The difficulty with this site is that it asks for two kinds of chemistry at once. A greasy patch, shared between a helix and the neighbouring strands, needs nonpolar side chains to cover it, but lysines and aspartates sit around that patch and will punish a badly placed charge. Beside it runs a strand whose backbone can pair with a binder loop. The binder here is a nanobody, which has to meet all of this with three loops.

The target is an acylphosphatase from Bacillaceae, a small enzyme of the family that hydrolyses acyl phosphates. Every structure and every binding result below was computed by a model; none was measured in a lab.

Target sequence: MRIHGIIHGRVQGVGFRFSAKQYAVKHNLCGWVKNKLDGTVEIEVEGKKSEMDSFLSELKRGFHPAIKVTDMILTPLDKEVGYQEFHIKH

Starting nanobody: QVQLQESGGGLVQAGGSLRLSCAASGRTFTFIAMGWFRQAPGKEREFVAAIIWFFDLTKYVDSVKGRFTISRDNSKNTVYLEMNSLKPEDTAVYYCGANNTVRLKGPIRIKLDYWGQGTQVTVSS

Modelled complex:
Amino acid sequence: MRIHGIIHGRVQGVGFRFSAKQYAVKHNLCGWVKNKLDGTVEIEVEGKKSEMDSFLSELKRGFHPAIKVTDMILTPLDKEVGYQEFHIKH
Amino acid sequence: QVQLQESGGGLVQAGGSLRLSCAASGRTFTFIAMGWFRQAPGKEREFVAAIIWFFDLTKYVDSVKGRFTISRDNSKNTVYLEMNSLKPEDTAVYYCGANNTVRLKGPIRIKLDYWGQGTQVTVSS
Repeated sequence: MRIHGIIHGRVQGVGFRFSAKQYAVKHNLCGWVKNKLDGTVEIEVEGKKSEMDSFLSELKRGFHPAIKVTDMILTPLDKEVGYQEFHIKH
Repeated sequence: QVQLQESGGGLVQAGGSLRLSCAASGRTFTFIAMGWFRQAPGKEREFVAAIIWFFDLTKYVDSVKGRFTISRDNSKNTVYLEMNSLKPEDTAVYYCGANNTVRLKGPIRIKLDYWGQGTQVTVSS
């Protein structure tokens, strides 16, 4: 399965993208994460639903205290791309 | 285009049970939220129940808690509403709805962008 997300809050400059990568790898999830110019973070994640639920639960909590997630806008996508890794886009 | 088709409505005596089904067809989507609203004559459409794909989260209006159960199959394109211990005040047209996008964190607001035509549920005393 694949999900697209837009994450609002104190999510840039606080280690969010590195934490997202760490937790995605831990859960055998692939995709990417990117800072947007409007201060939000865009993410795409691909993998098993059970691992996705675990990853998104940690993301919703903020991964660690320096990150504050205030809103998450999630859209499931119909097709997998077949991502082979999780990487930080610039 | 997406079509939602409700079924399972009808006439039932108070205390009885009905099972509503809603199947989505047309373009293939994985809906992140599916649910049921109802509208009694002369009233605004009110929320009944929803299931959110994320965490398999379910929400119910207080008046149906313990009596109604929402579920969906693994395809995520069909949702069910099991209605037990039905009361005359449950009489309404029941509408199935869905959307592809949810907001998580803070108060959950369920806005359904796709709607079915509705199925009548009538509970006689």

Residues are numbered sequentially along each chain as shown, not by an antibody numbering scheme.

In the starting model, CDR2 covered the greasy patch: the binder's W53 lay on the target's M1 and K49, F54 on L56 and L74, and F55 on D53, L56 and S57. In CDR1, I32 touched L74 and P76. CDR3 ran along the strand, with V102 and L104 pairing backbone to backbone with L74 and M72, while R103 formed a salt bridge with D71.

### Design 1: T30->E and R103->N

This pair of mutations, one in CDR1 and one in CDR3, underperformed the starting nanobody in silico, so the start remained the best design so far. T30 had only grazed the target's P76, whereas R103 had paired with D71 and rested on I73. Neither new side chain was placed with any certainty. Asparagine has no charge to offer D71, which may have contributed, but the two changes were never separated.

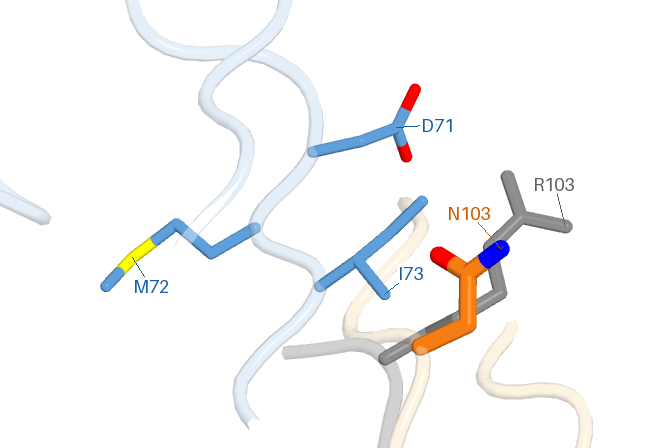
Close-up of R103->N, with the old side chain in gray, the new one in orange and the target's D71, M72 and I73 in blue. The close-ups each come from a single predicted structure, whose polar contacts are dashed; the text follows the consensus of the predictions, so the two can differ.

### Design 2: F55->K

Changing this CDR2 residue was computed to be neutral: the design ranked level with the best design so far and was not carried forward. F55 had covered D53, L56 and S57. K55 kept to D53 and hydrogen-bonded to S57, but gave up L56. Nearby, W53 picked up L56, F54 let go of L74, and F29 (through its backbone) and T30 (through its side chain) reached D78. A plausible reading is that lysine's attraction to the acidic D53 made up for the lost nonpolar contact.

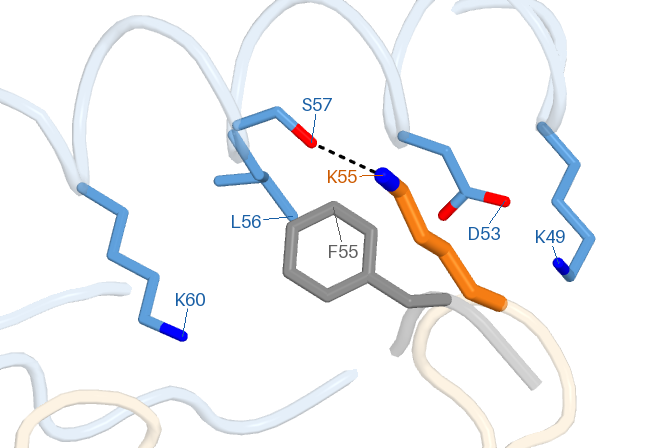
Close-up of F55->K beside the target's K49, D53, L56, S57 and K60.

### Design 3: F54->W and L104->M

This double mutation was predicted to bind more weakly than the best design so far, which stayed in place. F54, in the middle of CDR2, had rested on L56 and L74; L104, in CDR3, had paired through its backbone with M72. The model could not settle either replacement. Tryptophan is bulkier than phenylalanine and may have fitted poorly, but the methionine could equally be to blame.

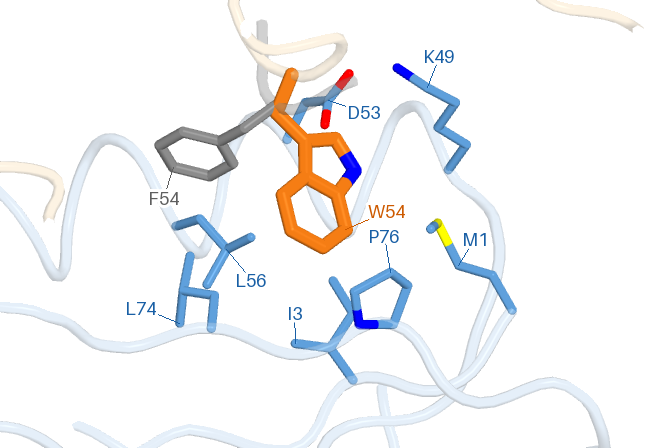
Close-up of F54->W, with the target's M1, I3, K49, D53, L56, L74 and P76.

### Design 4: L104->R

On its own, this CDR3 mutation was computed to be unfavorable, and the best design so far did not change. The contact at stake was the backbone pairing between L104 and the target's M72, which was no longer modelled reliably. Any side chain can in principle allow backbone pairing, so the problem probably lay in the arginine itself: a long, charged group beside the nonpolar M72 and L74.

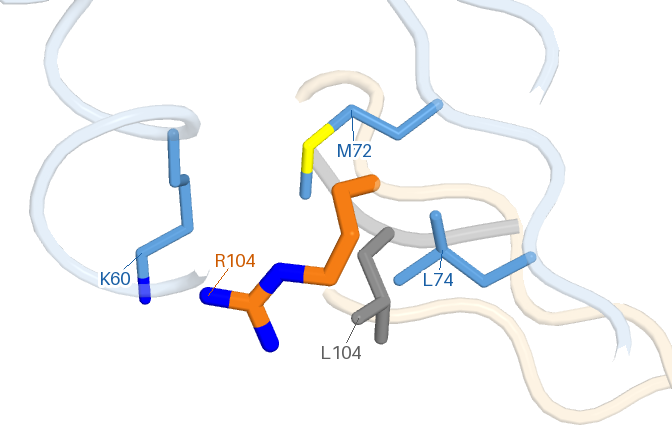
Close-up of L104->R, with the target's K60, M72 and L74.

### Design 5: A33->L

This CDR1 mutation outperformed the starting nanobody in silico and became the new best design so far. Neither A33 nor L33 made a steady contact with the target, so any benefit had to be indirect. The changes elsewhere were mixed: W53 gained P76 and F54 gained M52, while F54 lost L74 and F55 lost D53. Leucine's extra nonpolar bulk may have shifted the neighbouring loops, but these contacts don't really explain the gain.

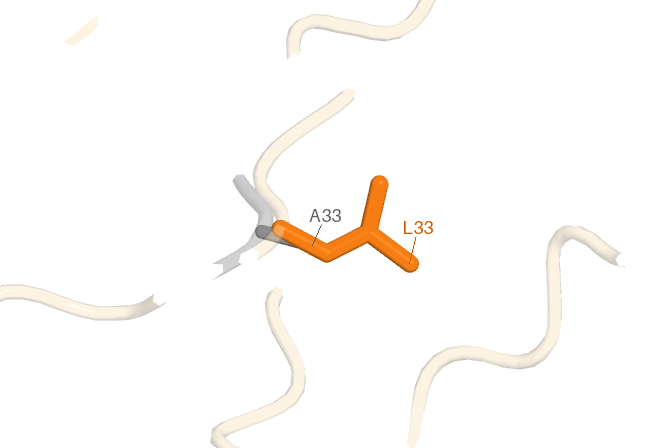
Close-up of A33->L, where no target residue is close enough to be drawn.

### Design 6: F54->K

Here the prediction was much weaker binding, by a large margin, and the A33->L design was kept. In that design F54 sat among the target's M1, I3, M52 and L56, all nonpolar. K54 had no dependable placement there. The likely reason is simple: a charged side chain is costly to bury among greasy ones, and no acidic partner was seen to compensate for it.

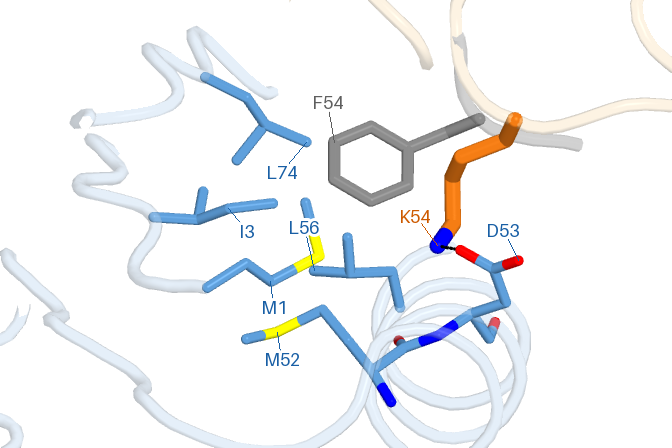
Close-up of F54->K, with the target's M1, I3, M52, D53, L56 and L74.

### Design 7: L104->G

This CDR3 mutation underperformed in silico, and the best design so far stood. L104 had been pairing backbone to backbone with M72, and that pairing was not modelled with confidence once glycine was in place. Glycine has no side chain, so it offers no nonpolar surface and leaves the loop more flexible, which may be why the strand pairing suffered.

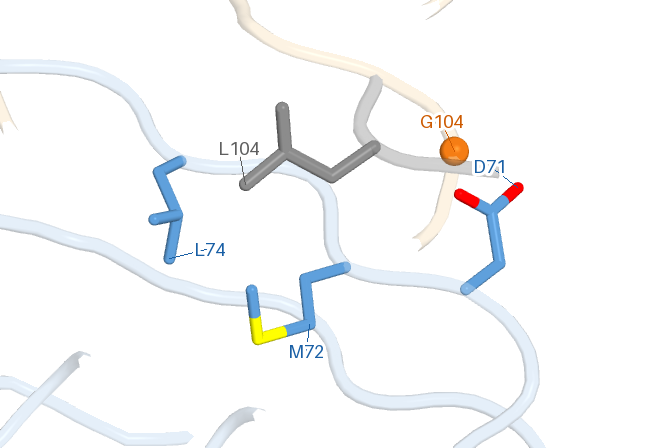
Close-up of L104->G, with the target's D71, M72 and L74.

### Design 8: F55->T and L104->S

Together these CDR2 and CDR3 mutations were predicted to bind far more weakly, so neither was kept. F55 had covered L56 and S57, and L104 had held its backbone pairing with M72. Both replacements are smaller and more polar, and neither was placed clearly. Less nonpolar surface is a reasonable explanation, though the share owed to each mutation is unknown.

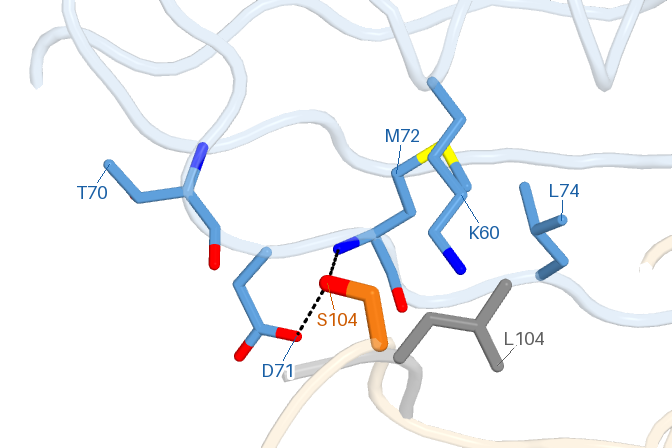
Close-up of L104->S, with the target's K60, T70, D71, M72 and L74.

### Design 9: F55->Y, N100->M and V102->L

This triple mutation was computed to be unfavorable, and the best design so far was unchanged. F55 had rested on L56 and S57, N100 had lightly touched L74, T75 and P76, and V102 had paired through its backbone with L74. None of the new residues had a trustworthy position. With three changes at once, the contacts don't show which one did the damage.

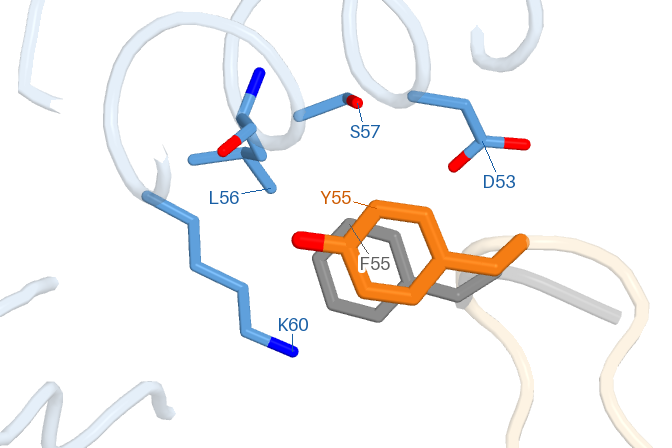
Close-up of F55->Y, with the target's D53, L56, S57 and K60.

### Design 10: I32->V

Trimming this CDR1 side chain was predicted to tighten binding, and the design became the new best so far. I32 had touched both L74 and P76; V32 kept only P76. Meanwhile F54 took up L74 while releasing M52, and F55 regained D53. Valine is slightly smaller than isoleucine, so it may have made room for F54 at L74.

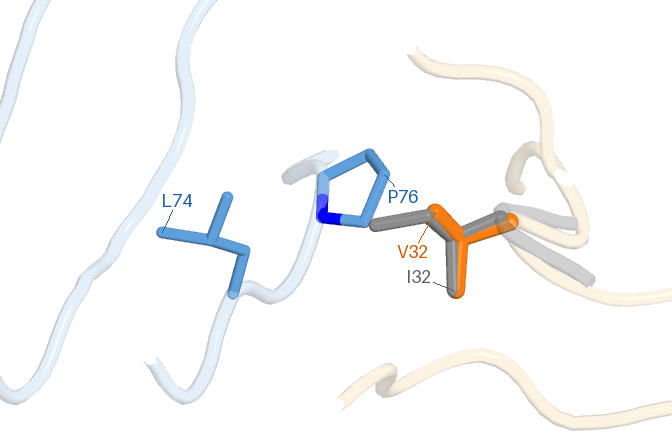
Close-up of I32->V, with the target's L74 and P76.

### Design 11: F55->M, D56->G and L104->I

This set, two mutations in CDR2 and one in CDR3, outperformed the best design so far in silico and replaced it. M55 still covered L56 and S57, and its backbone now hydrogen-bonded to D53. D56 had only brushed K49, and G56 made no steady contact. I104 kept the backbone pairing with M72 and lay on K60 instead of L74. There were costs too: K105 lost its contacts with K60, and F54 exchanged L74 for P76. Methionine and isoleucine both preserve nonpolar character, which may have helped, but the gain belongs to the set.

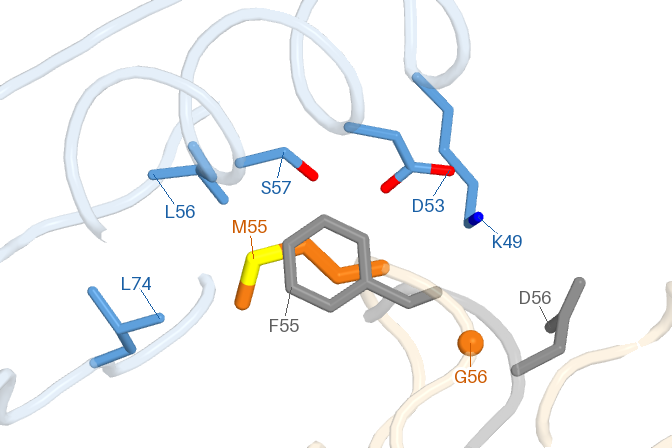
Close-up of F55->M and D56->G, with the target's K49, D53, L56, S57 and L74.

### Design 12: F54->Y

Adding one hydroxyl in CDR2 was computed to be strongly unfavorable, and the best design so far was retained. F54 had touched M1, I3, M52, L56 and P76. Y54 kept only L56, while its side chain hydrogen-bonded to the backbone of L56 and S57. W53 and M55 lost their backbone hydrogen bonds to K49 and D53, although W53 gained I3 and K105 regained a bond to K60's backbone. Tyrosine's polar group probably suits this nonpolar patch poorly, and the new hydrogen bonds did not make up for it.

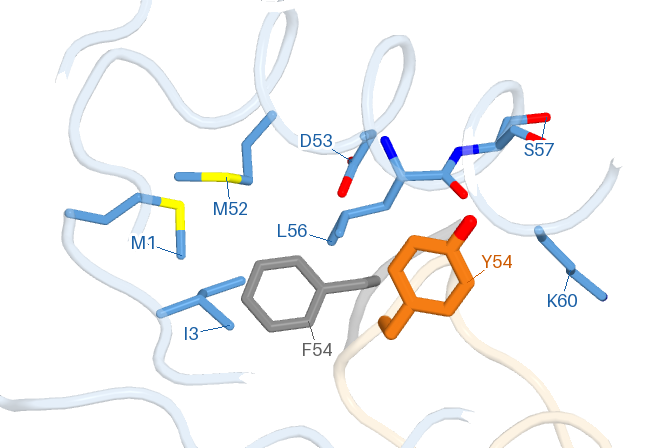
Close-up of F54->Y, with the target's M1, I3, M52, D53, L56, S57 and K60.

### Design 13: F29->S and F31->L

This CDR1 pair was predicted to bind more tightly and became the new best design so far. F29 had barely met the target's D78, whereas S29 hydrogen-bonded to it. R27 now formed a salt bridge with D78, and T30 settled against L77 and D78. Residue 31 made no steady contact before or after. Polar and positive groups suit an acidic residue, which fits the new contacts, but the part played by F31->L remains open.

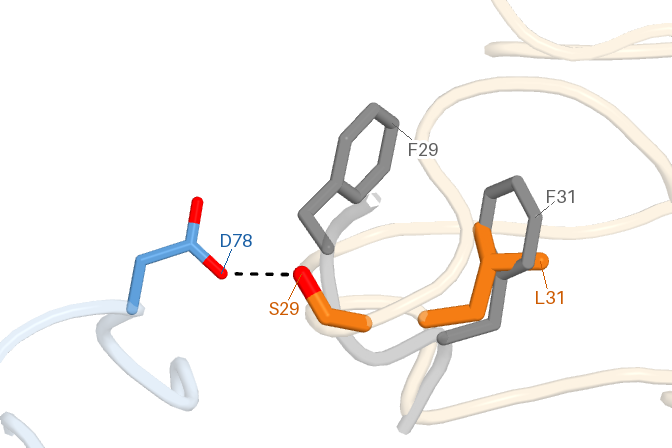
Close-up of F29->S and F31->L, with the target's D78.

### Design 14: W53->L, N100->T and G106->P

This triple mutation underperformed by a wide margin in silico, so nothing was carried forward. W53 had covered M1, K49 and P76, with a backbone hydrogen bond to K49. N100 had made light contact with L74, T75 and P76, and G106 had bonded to D71 through its backbone. No replacement was confidently placed. Losing the broad tryptophan ring is one possible cause, but this design alone cannot separate it from the two CDR3 changes.

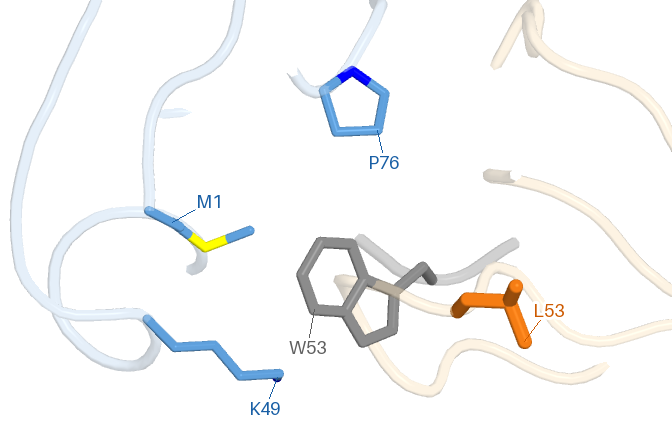
Close-up of W53->L in the triple mutant, with the target's M1, K49 and P76.

### Design 15: F54->I

This CDR2 mutation was predicted to bind more weakly, and the best design so far held. F54 had reached M1, I3, L56, L74 and P76; I54 kept only I3 and L74. W53 also lost its packing on M1 and K49, and the salt bridge between R27 and D78 disappeared. Isoleucine is nonpolar but smaller and not aromatic, so it probably covers too little of the patch.

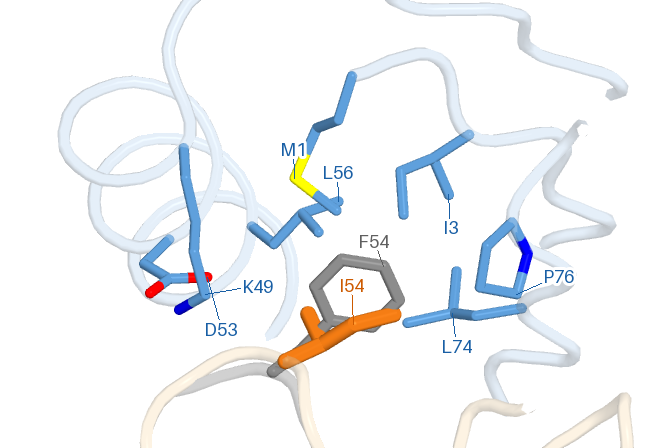
Close-up of F54->I, with the target's M1, I3, K49, D53, L56, L74 and P76.

### Design 16: W53->L

Made alone, this mutation was computed to be highly unfavorable, and the best design so far was not replaced. The contacts at risk were those of W53 with M1, K49 and P76, plus its backbone hydrogen bond to K49; L53 had no clear pose. Leucine is nonpolar too, so the missing size and aromatic ring are the likelier explanation. This change was enough by itself for a large predicted loss, while N100->T and G106->P remain unjudged.

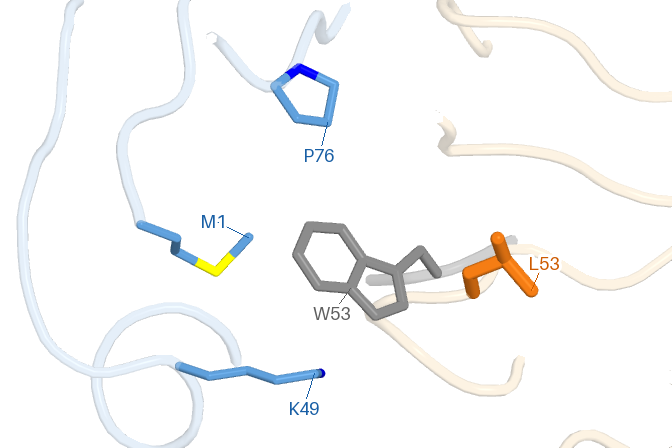
Close-up of W53->L as a single mutation, with the target's M1, K49 and P76.

### The overall best

The best design overall was Design 13, which carried F29->S, F31->L, I32->V, A33->L, F55->M, D56->G and L104->I. It was predicted to bind far more tightly than the starting nanobody, with a confidently modelled interface.

Final nanobody: QVQLQESGGGLVQAGGSLRLSCAASGRTSTLVLMGWFRQAPGKEREFVAAIIWFMGLTKYVDSVKGRFTISRDNSKNTVYLEMNSLKPEDTAVYYCGANNTVRIKGPIRIKLDYWGQGTQVTVSS

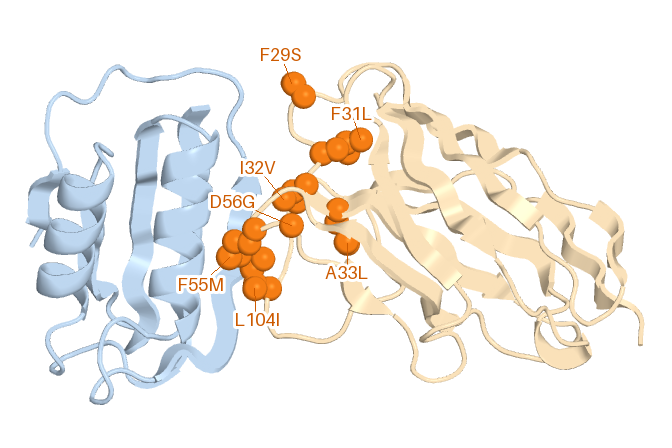
The whole final complex, with the target in pale blue, the binder in pale orange and the side chains that differ from the start as orange spheres.

### What this target wants from a binder

The predictions favor large aromatic side chains at the centre of CDR2. F54 covers the target's M1, I3, L56, L74 and P76, and lysine, tyrosine and isoleucine each did worse there; tryptophan also lost, though alongside another mutation. W53, over M1, K49 and P76, should stay, since leucine alone was very costly.

Position 55 is more forgiving. Lysine was neutral and methionine was part of a gain, while threonine and tyrosine appeared only in losing combinations. At position 104, against M72, avoid arginine and glycine. Isoleucine belonged to a winning set, so a branched nonpolar residue looks reasonable but unproven alone.

In CDR1, V32 and L33 each helped on their own, L33 without touching the target. Near D78, polar or positive groups such as S29 and R27 look suitable, though S29 was tested only together with L31.

In CDR3, keeping R103 opposite D71 is sensible but only tentatively supported, and changes at N100, V102 and G106 were seen only in losing combinations. Above all, the predictions favor keeping charge and added polarity out of the greasy patch, and using them at its acidic edges.